# Variants of a nanobody against a putative zinc ribbon protein

The target is a bacterial putative zinc ribbon domain-containing protein.

Target sequence: MEEKICQSCGMNMKSAEDFGTNADGTRNEEYCIYCYQNGTFTRDVTMEEMVETNLEYLDHWNKETGNNFTPDEARPMLREFLSILKRWNKE

Starting nanobody, numbered sequentially along the chain: EVQLVESGGGLVQPGRSLTLSCAASGFRIRYWYMGWYRQAPGKQRELVAAILVSNLNYADSVKGRFTISRDNAKNSIYLQMNSLRPEDTALYYCAASAQGIGAKLYWGQGTQVTVSS

This is the structural model for those sequences.
């Protein structure tokens, strides 16, 4: 069973309840339940706003990975990361 | 199940090169933080090199000598280690982390690199 990444926020979707829902109620395989429900995104945000949301978890991520990035260092890294996800990819 | 399997370690003379490989399964590495860590006897585990998308991060002690790379099609990362020194002797681990809420670091079992005359 492959662990998937939410194409909006980057969340790891490990179990059935992590996945979002389509308009017909079926499971969406690309977005998590927090980002996508009933066929629409739950939040009307920009990619930059999603970067700031991800920065709220920076301290945990630093501790987990043994890194010490500041928010200013992490912001461009997260911007690049989000830019390859389906929701934010301009291509 | 997330699994990471390292290979390529061994005994080499100072100044020589080695390439480490890490094969990942249970996830697609394209979207994940991936890194190489090492632990020498009596020391804490330390970051050696990491990659997230195109962002690369190296420990100062290995800059210019080690190169991390990624092959998304093979779902693998590599560590090219050139100009090896005795102080590079350690157990080398592959590690991976997703992003977002509840992210944790997954570890491989390690591959030993010994640099000695």

All structures and outcomes here come from computed predictions, not from measurements.

## 1. N55->S, L56->T, S97->A

In the binder's CDR2, N55 rests on target M77 and L56 has no lasting contact, while S97 in CDR3 grazes target W61 and T65. Predicted binding is improved, and this variant becomes the current lead. S55 keeps the M77 contact and binder W32 gains one with target N12, but the changed residues' own contacts do not explain the gain.

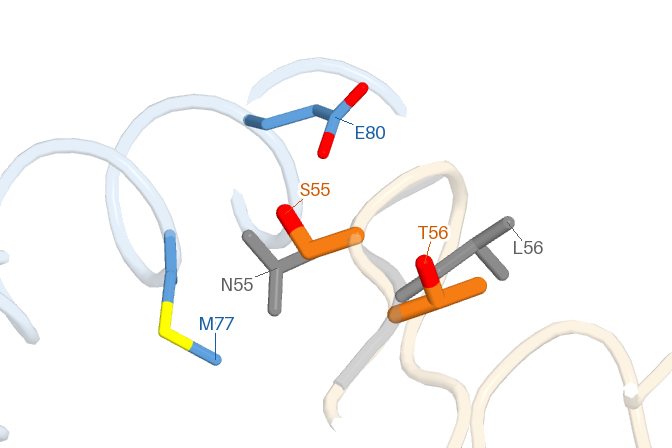
N55->S and L56->T with target M77 and E80; old side chains are gray, new ones orange and target residues blue. Here and below, any dashes link polar atoms that lie close in one sampled model; a bond that most other predictions lack is treated as absent in the text.

## 2. R30->W, L52->K, V53->R

Binder V53 sits against target E80, F81 and I84, a patch that R30 and L52 only brush. The variant is far less likely to bind, by the model. No reliable pose emerges, perhaps because long, charged side chains fit poorly against this partly nonpolar helix.

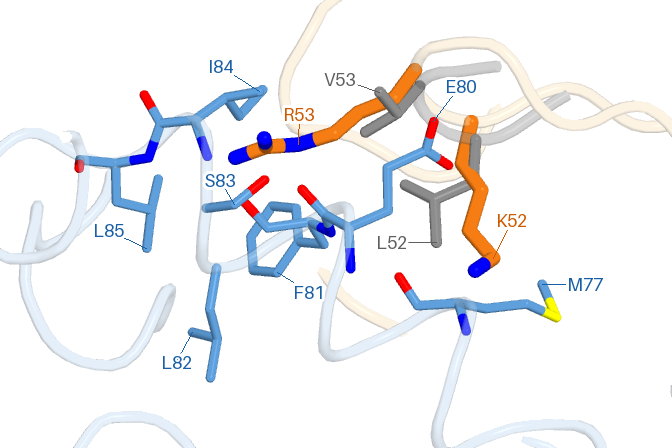
V53->R and L52->K overlaid on the lead's pose, near target E80, F81 and I84.

## 3. R28->Y, Y31->I, Y33->I, S54->G

In CDR1, R28 pairs with target E2, Y31 covers I5, I84 and L85, and Y33 contacts W61, T65 and N67. Binder S54 hydrogen-bonds to target E80. Predicted binding is sharply reduced, with no dependable pose. Removing two aromatic rings along with polar contacts probably strips away too much interface.

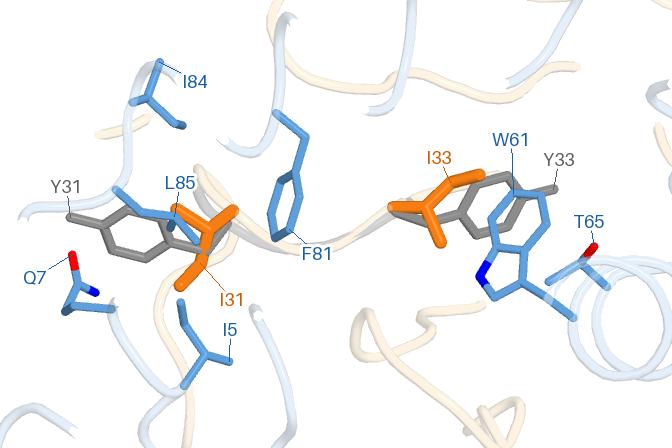
Y31->I and Y33->I overlaid on the lead's pose, with target I5, W61, T65 and I84.

## 4. I101->R, A103->P

In CDR3, I101 lies against target Y57, and the A103 backbone hydrogen-bonds to target H60. The pair is computed to be favorable and is carried forward. R101 spans target M11, Y34 and Y57, P103 meets H60 and W61, and binder G100 gains a backbone hydrogen bond to target N54. Arginine's reach and proline's rigidity may both help seat the loop.

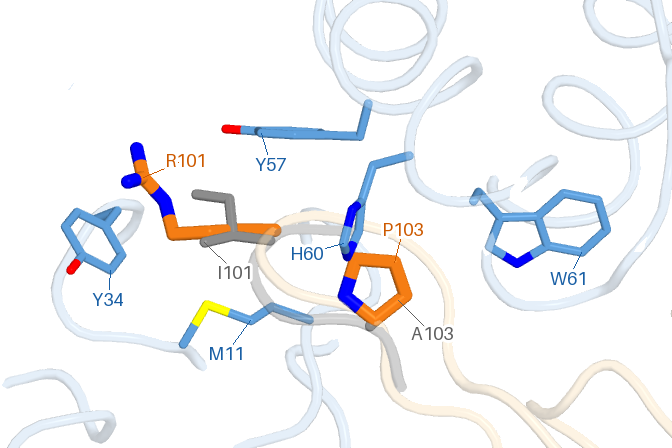
I101->R and A103->P with target M11, Y34, Y57, H60 and W61.

## 5. R28->H, Y33->V, L105->N

Binder R28 forms a salt bridge with target E2, Y33 engages W61, T65 and N67, and L105 leans on T65. Predicted binding is greatly reduced. H28 still reaches E2 and N105 contacts target E64, but V33 retains only W61. Lost packing around T65 and weaker polar contacts are plausible causes.

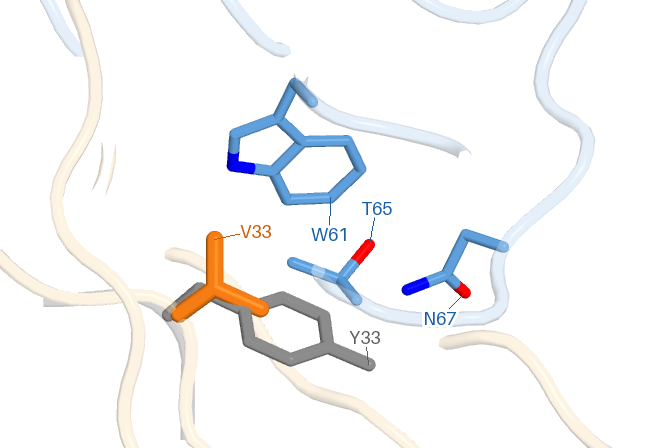
Y33->V with target W61, T65 and N67.

## 6. G26->L, Y31->D, S55->D, Y106->E

Binder G26 and Y106 hydrogen-bond to target E3, Y31 covers the I5, I84 and L85 patch, and S55 contacts M77 and E80. The model finds binding much less likely and cannot place the variant with confidence. The added carboxylates would face glutamates or nonpolar surface, suggesting repulsion and costly burial of charge.

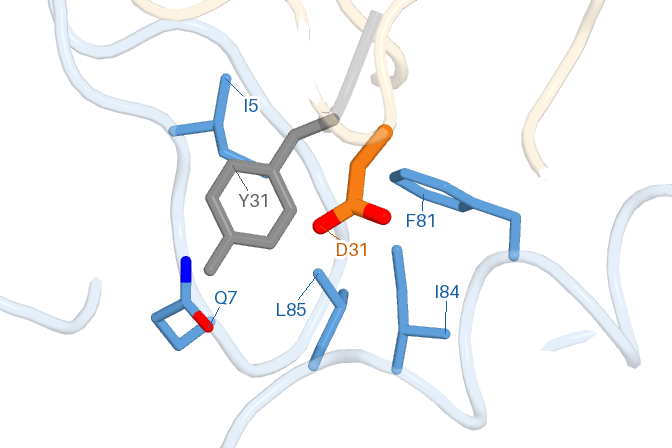
Y31->D overlaid on the lead's pose, with target I5, I84 and L85.

## 7. F27->R, R28->K, V53->L, S54->Y

Binder F27 skims target E2 and E3, R28 pairs with E2, V53 contacts E80, F81 and I84, and S54 bonds to E80. The combination is computed to be strongly unfavorable. The nanobody shifts, bringing L53 and Y54 onto target P76 and losing contacts with E2, E3 and I5. Extra bulk in CDR2 may drive the displacement.

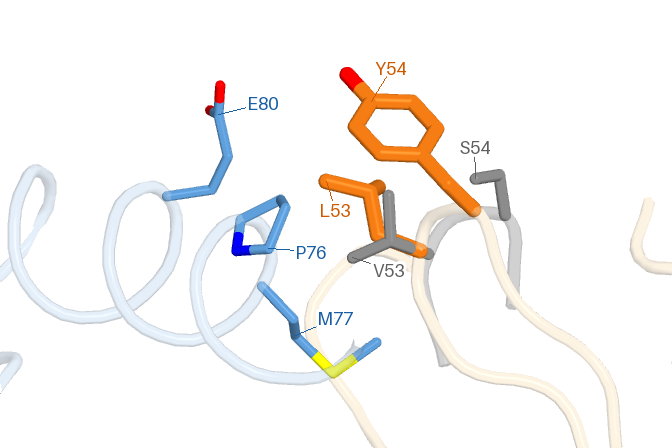
V53->L and S54->Y with target P76, M77 and E80, the old binder superimposed on the new pose.

## 8. G26->Y, R30->K, Y31->W, Y106->R

Binder G26 and Y106 bond to target E3, R30 grazes I84, and Y31 lies over I5, I84 and L85. Predicted binding is improved, and all four changes enter the current lead. Y26 and K30 keep their predecessors' contacts, W31 adds target Q7, and R106 forms a salt bridge with E3, though close to the target's positive K14. The larger ring and the charge pair are likely contributors, but neither is tested alone.

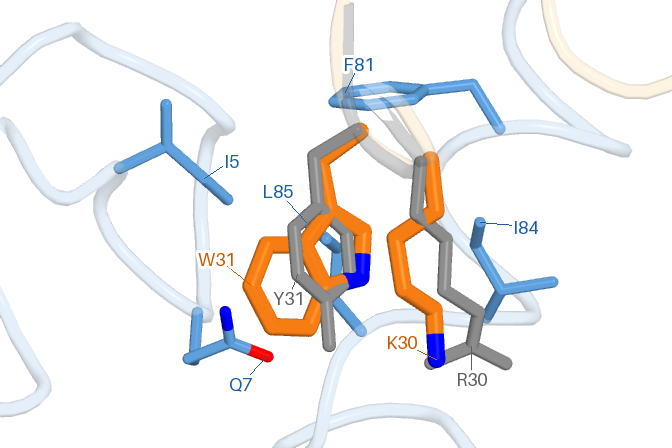
Y31->W and R30->K with target I5, Q7, I84 and L85.

## 9. A97->N, R106->H

Binder A97 lightly touches target T65, and R106 pairs with E3. By the model, this variant is much less likely to bind. H106 makes no lasting contact, and N97 only skims target W61 and E64. The lost salt bridge may matter, and lost contacts at binder G100 and R101 suggest a disturbed CDR3.

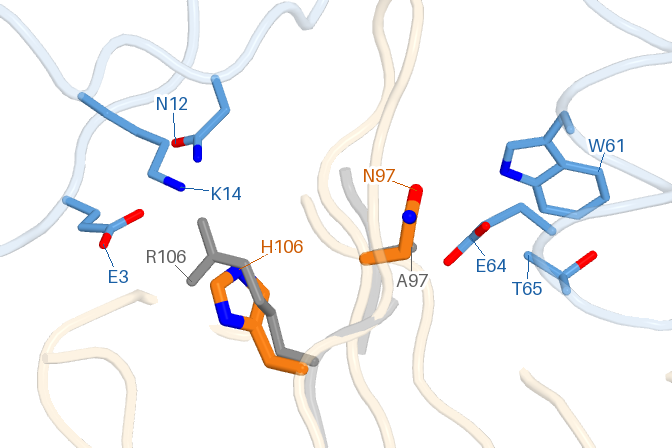
R106->H and A97->N with target E3, W61, E64 and T65.

## 10. W31->N, Q99->Y, R106->Y

Binder W31 covers the target's I5 patch, Q99 hydrogen-bonds to G10 and W61 while resting on F81, and R106 pairs with E3. Predicted binding is markedly reduced. Y99 finds new contacts, including target N54 and L78, and Y106 bonds to E3 and N12, but N31 scarcely reaches its patch. The new contacts apparently cannot replace those given up.

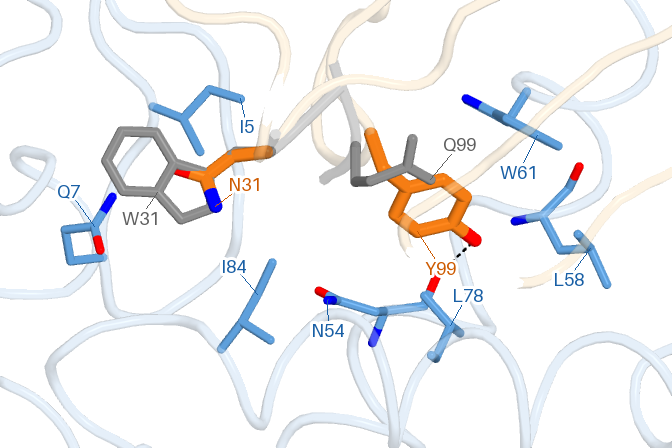
Q99->Y and W31->N with target I5, N54, W61, L78 and I84.

## 11. N57->I, R106->D

Binder N57, in CDR2, hydrogen-bonds to target N67 and touches F69, while R106 pairs with E3. These changes are computed to be highly unfavorable, leaving no credible pose. Isoleucine's side chain cannot hydrogen-bond, and aspartate would probably repel E3.

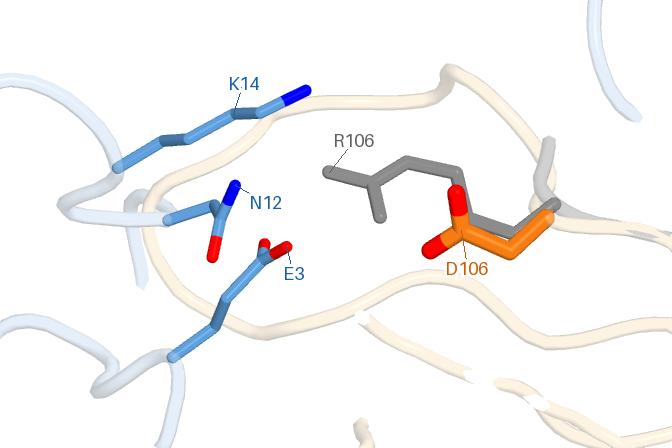
R106->D overlaid on the lead's pose, with target E3, N12 and K14.

## 12. W32->Y, Q99->F, L105->I

Binder W32 rests on target I5 and N12, Q99 contacts G10, W61 and F81, and L105 lies along E64 and T65. Predicted binding is essentially unchanged, so the current lead stays. Y32 and I105 keep the same partners, while F99 nestles against target W61, L78 and F81. Added nonpolar contact may offset glutamine's lost hydrogen bonds.

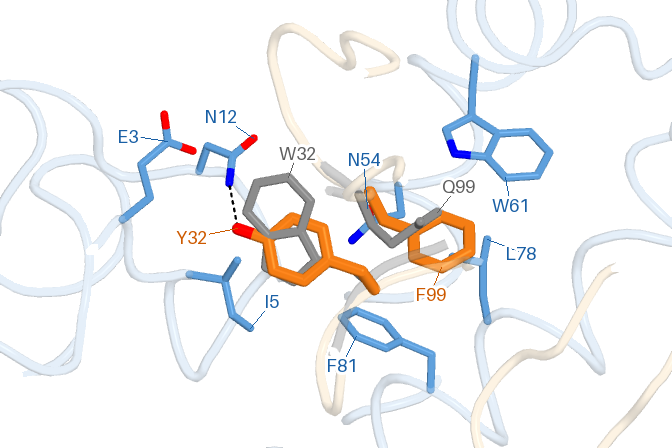
Q99->F and W32->Y with target I5, N12, W61, L78 and F81.

## 13. K30->R, W32->L, S54->H

Binder K30 brushes target I84, W32 contacts I5 and N12, and S54 bonds to E80 through backbone and side chain. The model rates the variant less likely to bind. R30 behaves like lysine, H54 holds E80 without the backbone bond, and L32 hardly reaches I5. Losing the ring at 32, that bond or both could account for the decline.

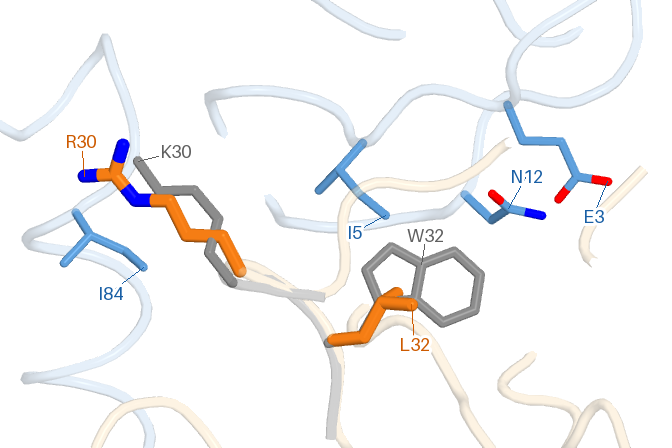
W32->L and K30->R with target I5, N12 and I84.

## 14. Y26->G, P103->G, R106->Y

Binder Y26 bonds to target E3 backbone to backbone, P103 sits against H60 and W61, and R106 pairs with E3. Predicted binding is reduced. Both glycines keep their backbone bonds, but proline's packing disappears and Y106 offers E3 only a hydrogen bond. A looser loop and the missing charge are reasonable explanations.

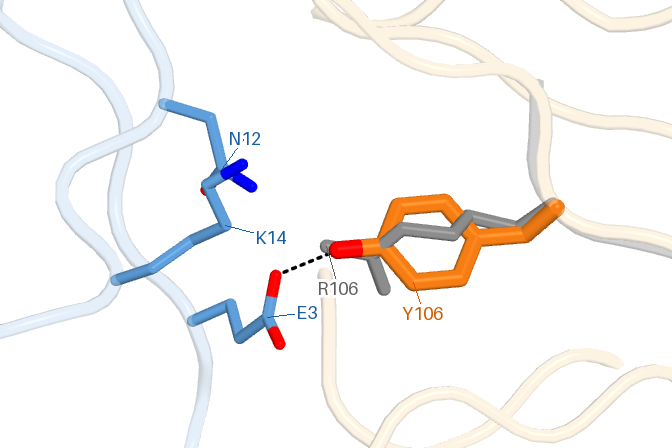
R106->Y with target E3, N12 and K14.

## 15. Y26->G, Q99->F

Binder Y26 bonds to the target's E3 backbone, and Q99 engages G10, W61 and F81. The pair is computed to be unfavorable. G26 keeps its bond, while F99 again trades hydrogen bonds for nonpolar contact. Because F99 also appears in the neutral variant 12, its companions probably matter, and the contacts do not single out a cause.

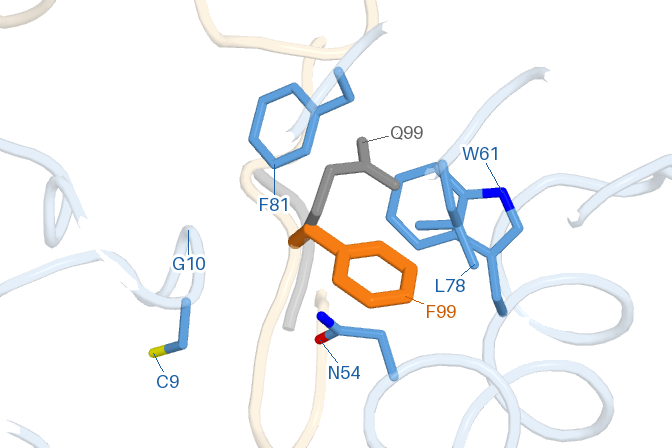
Q99->F with target G10, W61, L78 and F81.

## 16. Y26->G, W31->Y, Y33->W, P103->A

Binder Y26 bonds to target E3, W31 covers the I5 patch, Y33 contacts W61, T65 and N67, and P103 meets H60 and W61. Predicted binding is about unchanged, and the current lead is retained. Y31 loses target Q7, A103 keeps only its backbone bond, and W33 still covers W61 and T65. New hydrogen bonds from binder A98 and R101 to target W61 and Y57 may compensate.

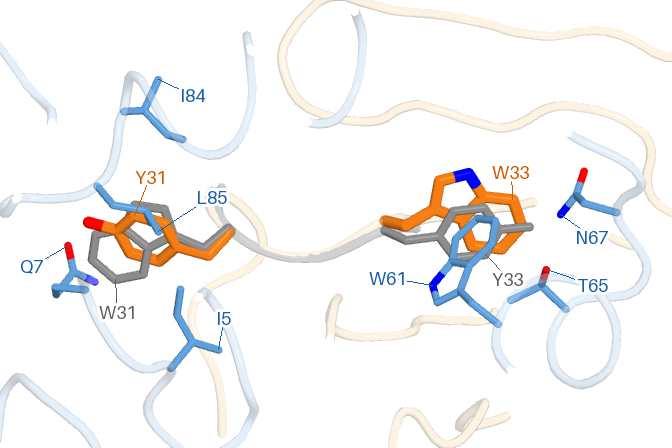
W31->Y and Y33->W with target I5, Q7, W61, T65 and N67.

## 17. W32->I, R101->W

Binder W32 lies on target I5 and N12, and R101 stretches across M11, Y34 and Y57. Binding becomes far less likely, by the model. I32 only grazes its partners, and W101 moves to target N54, W61, L78 and F81. Thinner packing at 32, as in variant 13, and a rearranged CDR3 may both contribute.

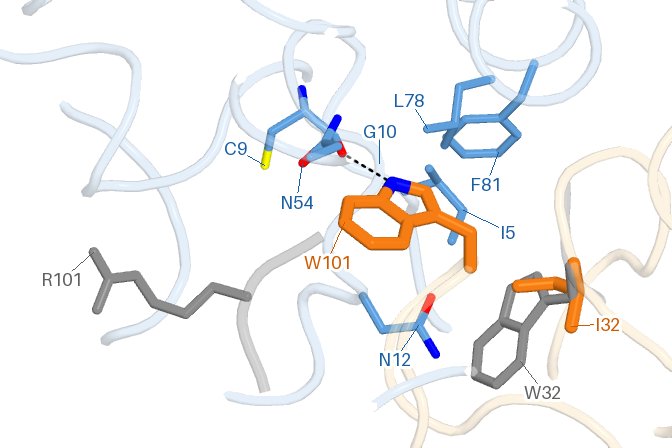
R101->W and W32->I with target I5, N12, N54, L78 and F81, the old binder superimposed on the new pose.

## 18. Y33->R, S54->F, G100->D

Binder Y33 contacts target W61, T65 and N67, S54 bonds to E80, and the G100 backbone bonds to target N54. Predicted binding is severely reduced, and no trustworthy pose results. Crowding at two small residues and loss of the ring at 33 could each be responsible.

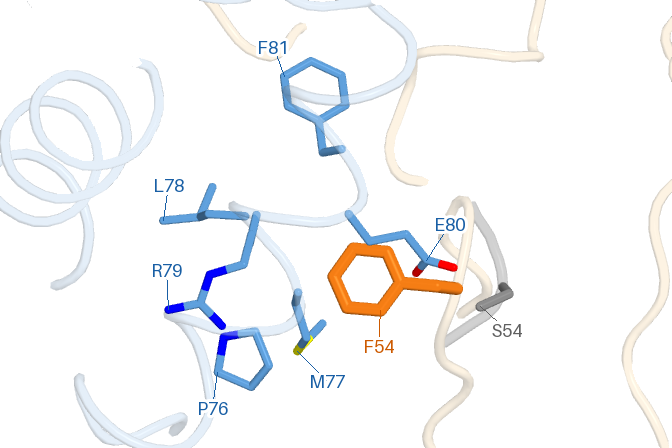
S54->F overlaid on the lead's pose, with target P76, M77, E80 and F81.

## What the target wants from a binder

The best design is variant 8, which also carries the changes from variants 1 and 4. Its predicted binding is greatly improved over the start, and its interface is modelled with confidence.

Final sequence: EVQLVESGGGLVQPGRSLTLSCAASYFRIKWWYMGWYRQAPGKQRELVAAILVSSTNYADSVKGRFTISRDNAKNSIYLQMNSLRPEDTALYYCAAAAQGRGPKLRWGQGTQVTVSS

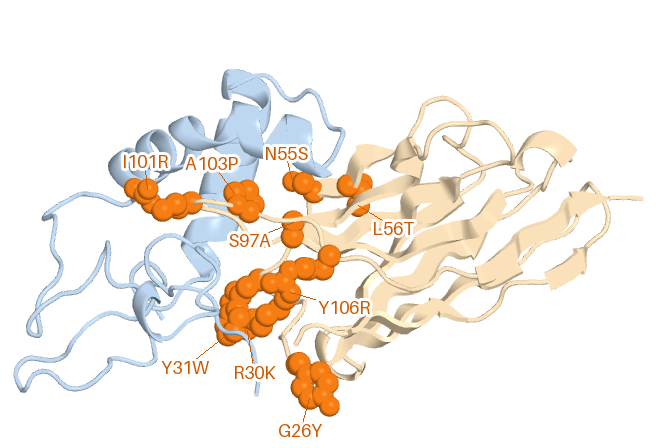
The final complex, with the target pale blue, the binder pale orange and side chains that differ from the start as orange spheres.

Every variant combines changes, so preferences at single positions are inferences. In CDR1, the predictions favor three aromatic residues: W or Y at 31 over target I5, I84 and L85, at 32 against I5 and N12, and at 33 against W61 and T65. In CDR2, they favor compact V53, S54 and S55 along the target helix bearing M77, E80 and F81, with binder N57 hydrogen-bonding to target N67.

In CDR3, the favored set is R101 across target M11, Y34 and Y57, P103 against H60 and W61, leucine or isoleucine at 105 along E64 and T65, and R106 opposite E3. Binder Q99 and G100 supply hydrogen bonds, while phenylalanine at 99 and alanine at 103 are tolerated in some combinations.

The predictions disfavor nonaromatic replacements at binder positions 31 to 33, bulky residues at 52 to 54, and acidic side chains facing target E3, E80 or the nonpolar patch around I5.